User: The target is an archaeal DUF447 family protein: MIDIEEYGIHEGISEIILTTISPGGVPNAAPMGLHRKDGRLFARIYNSKTLDNILSKPIAAANIVDDPVLFVQSALSDIESERFELVDSFPLLKDTLGWIIFDCTCKKGENISVVELSPVKGKITARKLQPINRGFNAVIEAAIHATRYVVLKEQKYFDCIEYYNSIVKKCGGEREKNAMRLLYEFIGIQK

The starting minibinder is: DEDEDEDDKEAYFRLQKFLKRNYGEEEADRIISKLKKNGGSIKELRQLLEKLFEKNDEFWIPKQ

The two are predicted to dock like this:
């Protein structure tokens, strides 16, 4: 029996990196909001490679990550096969704080589907006492806006990225600053 | 401007890929055809897509 509280997954939305696998055995990783509400554990998933994989093989894993570079990479680019390891023939990201493998039940929608997540197996690989770092949180916010910017190219999303970058400059360490440098590279800004 | 024309073509391809992935090929083709028939631009297509994202509460827009 998996106690998701032990993984830090509480009421609300947790930002995790979801791994899935294609029919051809190709792993995929993408950031995702993991919802916990009133005893339910679910994700709202746009039509995407992630959803295609879940529809073909209804298994997914949450990877609990404190690496801002990996969040940016998974959001804006493909993750190299060397970054994955297999557990019970299912891909997980290397060097996580922990992971949970789910059986998935999909309620298909027109543009977004609700995927109910039933924990099957999990492992806590590290426990860290971590105070809040506003720089890390700002990278997450910037990356979310970057996923909109690369599609929509609207100035307001770029302005949001710039705002959060100012917080990273003030509050972030080397990893957060490296994540922002990579984020700007992925969105094509190198002035 | 020749560079601007190439950027518009690539932008249409990127948006078309996103629409096909997120709505399916038939619906994506229908949306694009309707916009082209009405003289719509890539900017107008992006605005329609933005309204879709604002209606949904998933924060991350998936990479294509």
């Amino acid at each position: 029996m998996i106690d998701i509280e032990e993984y830090g997954i509480h009421e609300g939305i947790s930002e995790i990196i979801l791994t899935t696998i294609s029919p051809g055995g190709v792993p995929n990783a993408a950031p995702m909001g993991l919802h916990r509400k009133d005893g339910r554990l679910f994700a709202r998933i746009y039509n995407s490679k992630t959803l295609d994989n879940i529809l073909s093989k209804p298994i997914a894993a949450a990877n609990i990550v404190d690496d801002p570079v990996l969040f940016v990479q998974s959001a804006l680019s493909d993750i190299e096969s060397e970054r994955f390891e297999l557990v019970d023939s299912f891909p997980l990201l290397k060097d996580t704080l922990g992971w949970i493998i789910f059986d998935c039940t999909c309620k298909k929608g027109e543009n977004i589907s609700v995927v109910e997540l039933s924990p099957v197996k999990g492992k806590i690989t590290a426990r860290k006492l971590q105070p809040i770092n506003r720089g890390f949180n700002a990278v997450i916010e910037a990356a979310i806006h970057a996923t909109r910017y690369v599609v929509l190219k609207e100035q307001k999303y770029f302005d949001c990225i710039e705002y959060y970058n100012s917080i990273v400059k003030k509050c972030g360490g080397e990893r957060e600053k490296n994540a922002m440098r990579l984020l700007y590279e992925f969105i094509g800004i190198q002035k | 401007d020749e560079d601007e024309d190439e950027d518009d073509k690539e932008a249409y391809f990127r948006l078309q890929k996103f629409l096909k992935r997120n709505y399916g090929e038939e619906e994506a083709d229908r949306i694009i055809s309707k916009l082209k028939k009405n003289g719509g631009s890539i900017k107008e297509l992006r605005q329609l897509l933005e309204k879709l994202f604002e209606k949904n509460d998933e924060f991350w827009i998936p990479k294509q």

Where do they meet?

Advisor: The binder's tail sets Trp60 among target Pro31, Met32, Phe71, Ala75, Ile140, Ala143 and Ile144. Its helices meet target Tyr46, Asn47, Val151 and Leu152, with charged residues nearby. All structures here are modeled, so every binding effect is a prediction, not a measurement. Mutated residues are the binder's, and the partners they touch are the target's.

User: Is tryptophan in place of both Glu50 and Asp57 an improvement?

Advisor: Glu50 pairs with Lys156 and hydrogen-bonds to Tyr157, while Asp57 pairs with Arg44. The prediction is a step backward. No reliable pose emerges, perhaps because bulky rings replace both salt bridges.

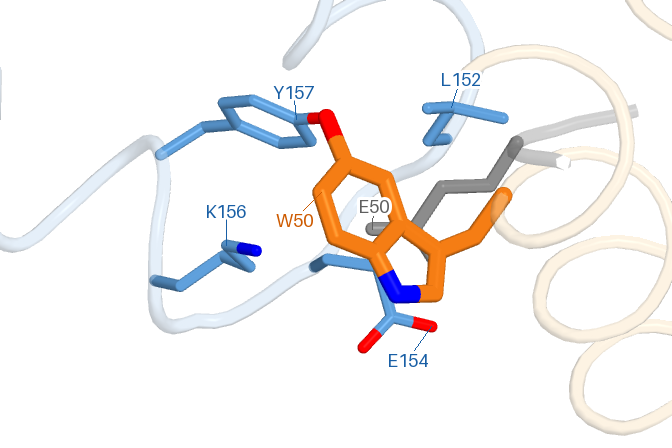
Tryptophan (orange) in place of Glu50 (gray), with target Leu152, Lys156 and Tyr157 (blue). Here and below, any dashes link polar atoms that lie close in one sampled model; only those that persist from model to model count as bonds in the text.

User: Are lysine in place of Arg46, methionine in place of Phe53 and tyrosine in place of Trp60 likely to strengthen binding?

Advisor: Arg46 and Phe53 touch Leu152, and Trp60 hydrogen-bonds to Glu15 from its pocket. No, probably neutral. Tyrosine loses that bond and some packing, which Lys46's new salt bridge with Glu154 may offset.

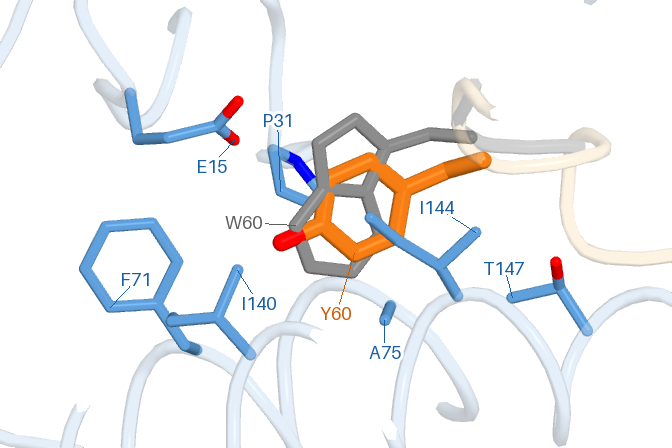
Tyrosine in place of Trp60, with target Glu15, Phe71 and Ile144.

User: Does lysine in place of Glu50 make the binder stickier?

Advisor: Glu50 pairs with Lys156 but lies near acidic Glu154. Yes, it is predicted stickier and becomes the incumbent, the design to build on. Lys50 pairs with Glu154, apparently outweighing repulsion from Lys156.

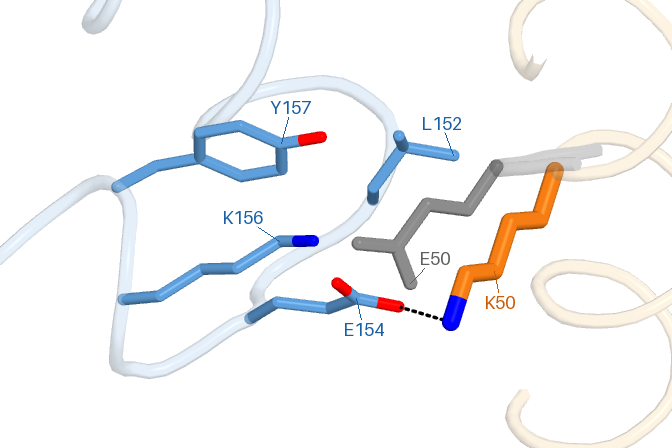
Lysine in place of Glu50, with target Glu154 and Lys156.

User: Does glutamine in place of Asn22 improve on the incumbent?

Advisor: Asn22 hydrogen-bonds to Asn47. Yes, a predicted improvement, and it is kept. Gln22 bonds to Asn47's backbone, and its own backbone to Asn47 and Asn111, suggesting the longer amide fits better.

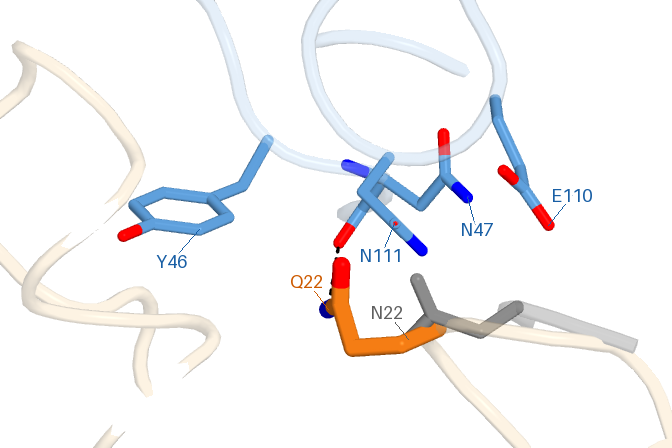
Glutamine in place of Asn22, with target Asn47 and Asn111.

User: Should arginine in place of Gln22 and phenylalanine in place of Leu49 strengthen binding?

Advisor: Gln22 holds those asparagines, and Leu49 rests against Leu152. No, they probably weaken it greatly. Arg22 turns to Glu110 and Phe49 to Val151, so either larger side chain may disrupt the fit.

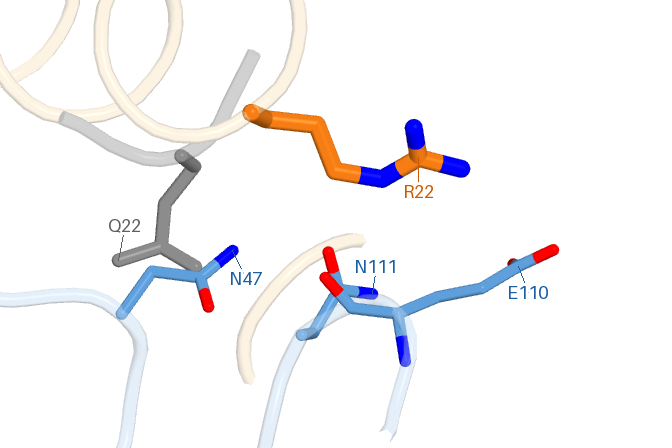
Arginine in place of Gln22, old binder overlaid on the new pose, with target Asn47 and Glu110.

User: Is it stickier with isoleucine in place of Phe18 and valine in place of Arg21?

Advisor: Phe18 touches Val151, and Arg21 pairs with Asp52. No, about equally sticky in the model. Ile18 still meets Val151 and Val21 touches Asn47, suggesting the salt bridge is dispensable.

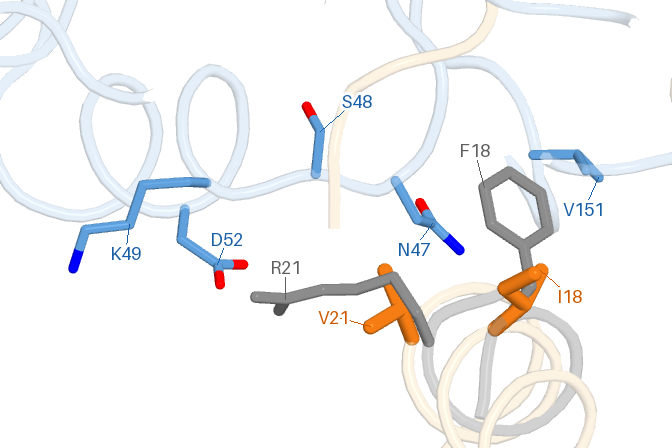
Valine in place of Arg21 and isoleucine in place of Phe18, with target Asn47, Asp52 and Val151.

User: Are glutamine in place of Arg46 and tyrosine in place of Leu52 an improvement?

Advisor: Arg46 bonds to Leu152's backbone and touches Glu154, while Leu52 meets Asn111. No, a large predicted step backward. Gln46 keeps only the backbone bond. Tyr52 bonds to Asn111 as binder Gln22 lets go of it. Lost charge or added bulk could be responsible.

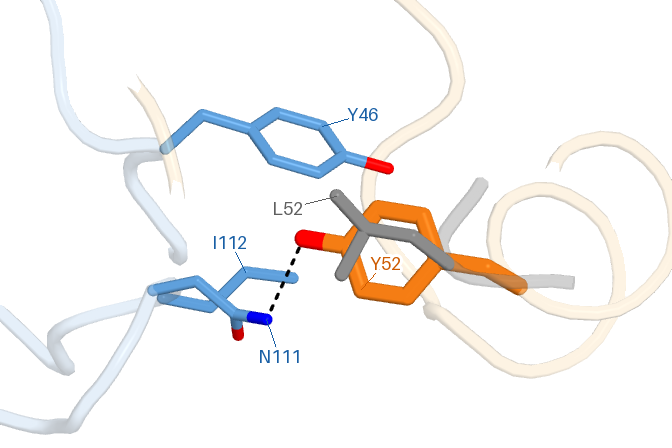
Tyrosine in place of Leu52, with target Tyr46 and Asn111.

User: Would histidine in place of Gln22, tryptophan in place of Arg46 and alanine in place of Leu52 strengthen binding?

Advisor: The old residues engage Asn47, Leu152 and Asn111, respectively. No, binding is probably much weaker. The binder cannot be placed with confidence, so contacts offer no explanation.

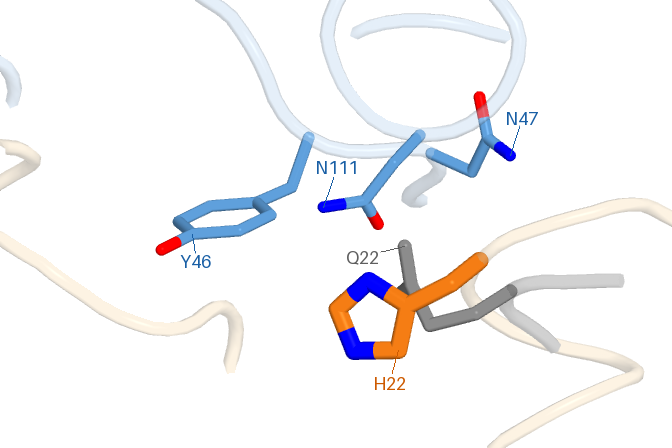
Histidine in place of Gln22, with target Asn47 and Asn111.

User: Do lysine in place of Tyr23 and glutamate in place of Lys50 make it stickier?

Advisor: Tyr23 lies against Glu110 and Asn111, and Lys50 pairs with Glu154. Yes, predicted stickier, and both carry forward. Lys23 pairs with Glu110 and bonds to Asn111, while Glu50 regains Lys156 and Tyr157. Since this undoes an earlier gain, Lys23 may be responsible, but the round doesn't isolate it.

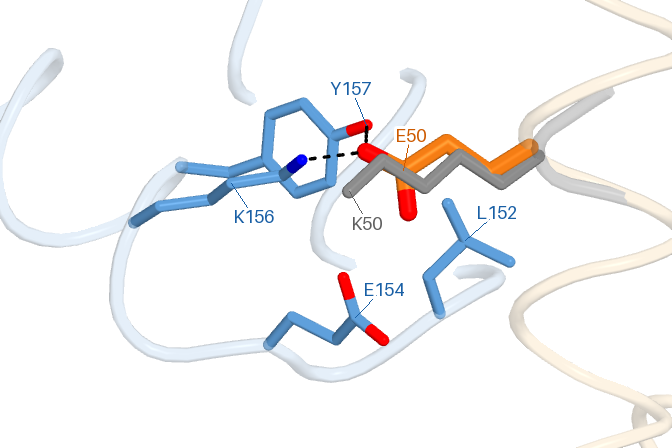
Glutamate in place of Lys50, with target Glu154, Lys156 and Tyr157.

User: Are glutamate in place of Arg21, valine in place of Glu58 and aspartate in place of Phe59 an improvement?

Advisor: Arg21 pairs with Asp52, Glu58 engages His35 and Arg44, and Phe59 touches Ile144. Yes, a computed improvement, and the new incumbent. Asp59 takes over the Arg44 salt bridge, Val58 meets Ile13, and Glu21 only grazes the target. The relocated acid may suit Arg44 better, though no single mutation can be credited.

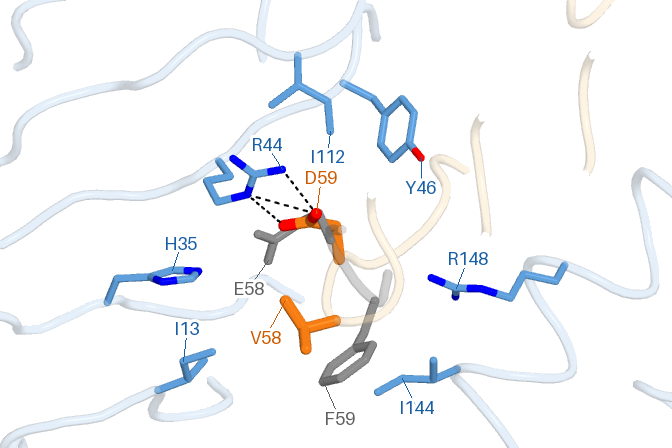
Aspartate in place of Phe59 and valine in place of Glu58, with target Ile13, Arg44 and Ile144.

User: Is tyrosine in place of Trp60, alone, likely to strengthen binding?

Advisor: Trp60 occupies the hydrophobic pocket and bonds to Glu15. No, probably neutral. Tyrosine keeps Pro31, Ala75, Ala143 and Ile144, which may be packing enough.

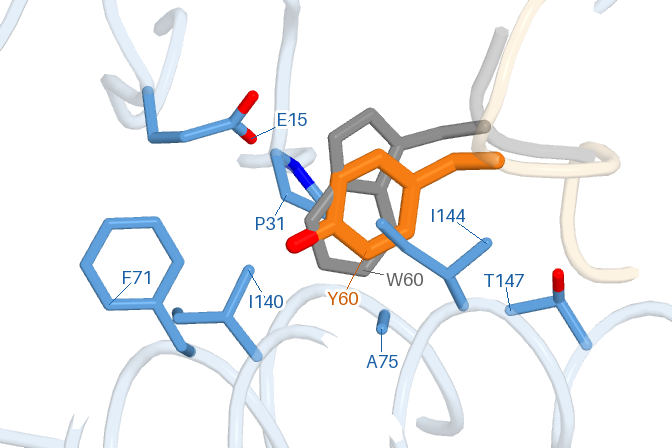
Tyrosine in place of Trp60, with target Pro31, Ala75 and Ile144.

User: Does aspartate in place of Asn56 make it stickier?

Advisor: Asn56 bonds to Arg44 and Arg148 and touches Ile112. No, it is predicted less sticky. Asp56 makes no lasting contact, suggesting this spot prefers a neutral amide despite the nearby arginines.

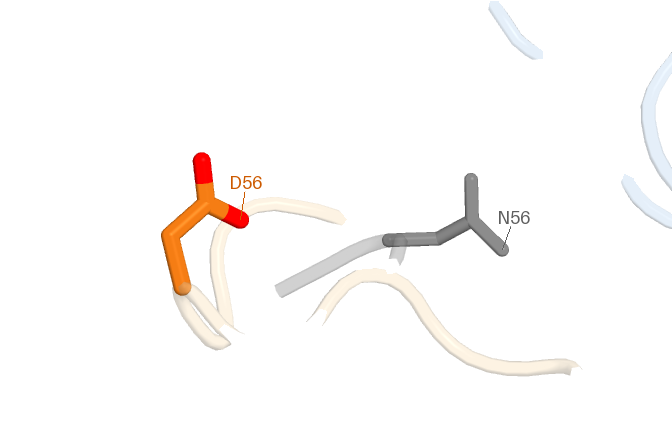
Aspartate in place of Asn56, old binder overlaid on the new pose, with no target residue near enough to draw.

User: Is arginine in place of Glu21, together with aspartate in place of Asn56, an improvement?

Advisor: Glu21 skims Asn47, Ser48 and Lys49, while Asn56 holds Arg44. No, a predicted step backward. Arg21 touches Ser48, but Asp56 again disengages, the likely cause given the previous round.

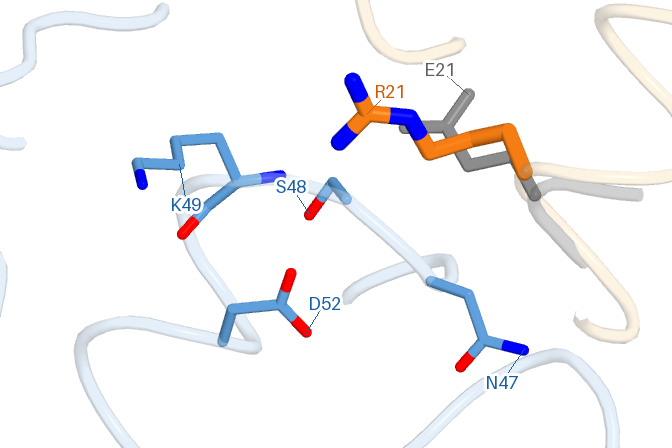
Arginine in place of Glu21, with target Ser48 and Asp52.

User: Is glutamate in place of Lys23 likely to strengthen binding?

Advisor: Lys23 pairs with Glu110 and bonds to Asn111. No, probably neutral. Glu23 keeps the Asn111 bond despite facing a like charge, so that bond may matter more than the salt bridge.

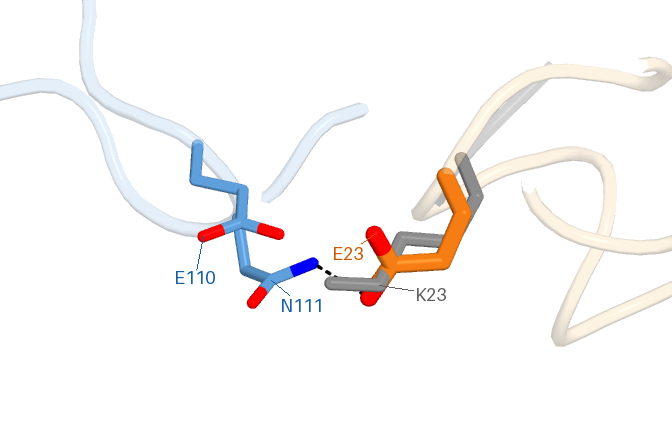
Glutamate in place of Lys23, with target Glu110 and Asn111.

User: Do lysine in place of Glu27 and methionine in place of Leu52 make it stickier?

Advisor: Glu27 has no stable partner, and Leu52 touches Tyr46 and Asn111. Yes, predicted stickier, and both stay. Lys27 pairs with Glu110, while Met52 only brushes the target. The salt bridge is a plausible reason, but neither mutation is tried alone.

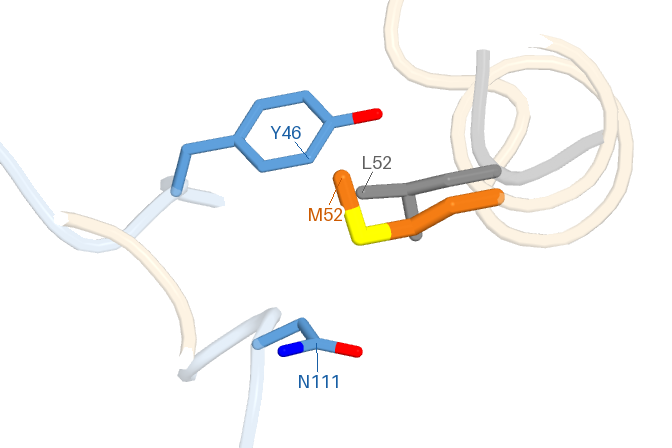
Methionine in place of Leu52, with target Tyr46 and Asn111.

User: Are glutamate in place of Asp8, glycine in place of Asp57 and tyrosine in place of Trp60 an improvement?

Advisor: Asp8 has no regular contact, Asp57 grazes Arg44, and Trp60 sits in its pocket. No, a predicted step backward. Glu8 and Gly57 add no contacts, and tyrosine loses Glu15, Met32, Phe71 and Ile140. Since tyrosine alone looks neutral earlier, glycine loosening the tail may contribute.

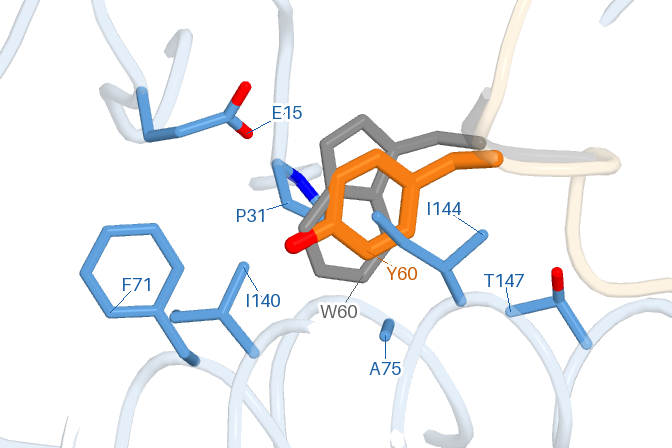
Tyrosine in place of Trp60, with target Glu15, Phe71 and Ile140.

User: Which design comes out best?

Advisor: The incumbent with Glu21, Gln22, Lys23, Lys27, Met52, Val58 and Asp59, predicted to bind far better than the start: DEDEDEDDKEAYFRLQKFLKEQKGEEKADRIISKLKKNGGSIKELRQLLEKMFEKNDVDWIPKQ

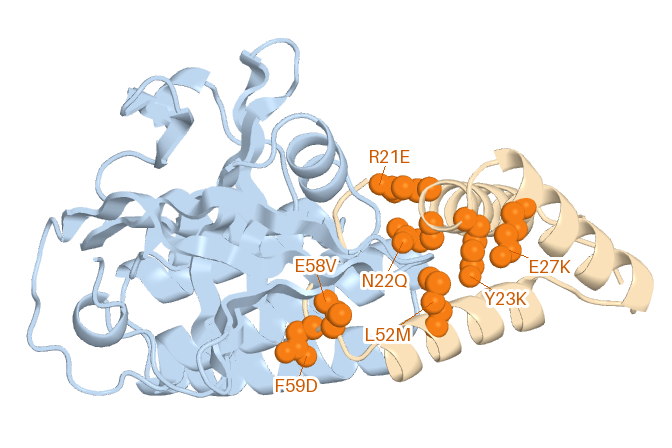
The final complex, target pale blue and binder pale orange, with changed side chains as orange spheres.

User: What does this target want from a binder?

Advisor: The predictions favor a tail with an aromatic at position 60, tryptophan making the fuller contact, and backbone hydrogen bonds to target Thr147 and Arg148. Binder Leu15, Phe18, Leu49 and Phe53 supply hydrophobic cover for target Val151 and Leu152.

Neutral amides are favored at binder Gln22 and Asn56, each supported by a single mutation. Lys27 near target Glu110, and Val58 with Asp59, have support only in combination. Binder positions 21, 23 and 50 accept either charge.

The predictions argue against aspartate at 56 and, with individual blame uncertain, against combinations that add bulk at 22, 49 or 52, remove the positive charge at 46, or put tryptophan at 50 and 57.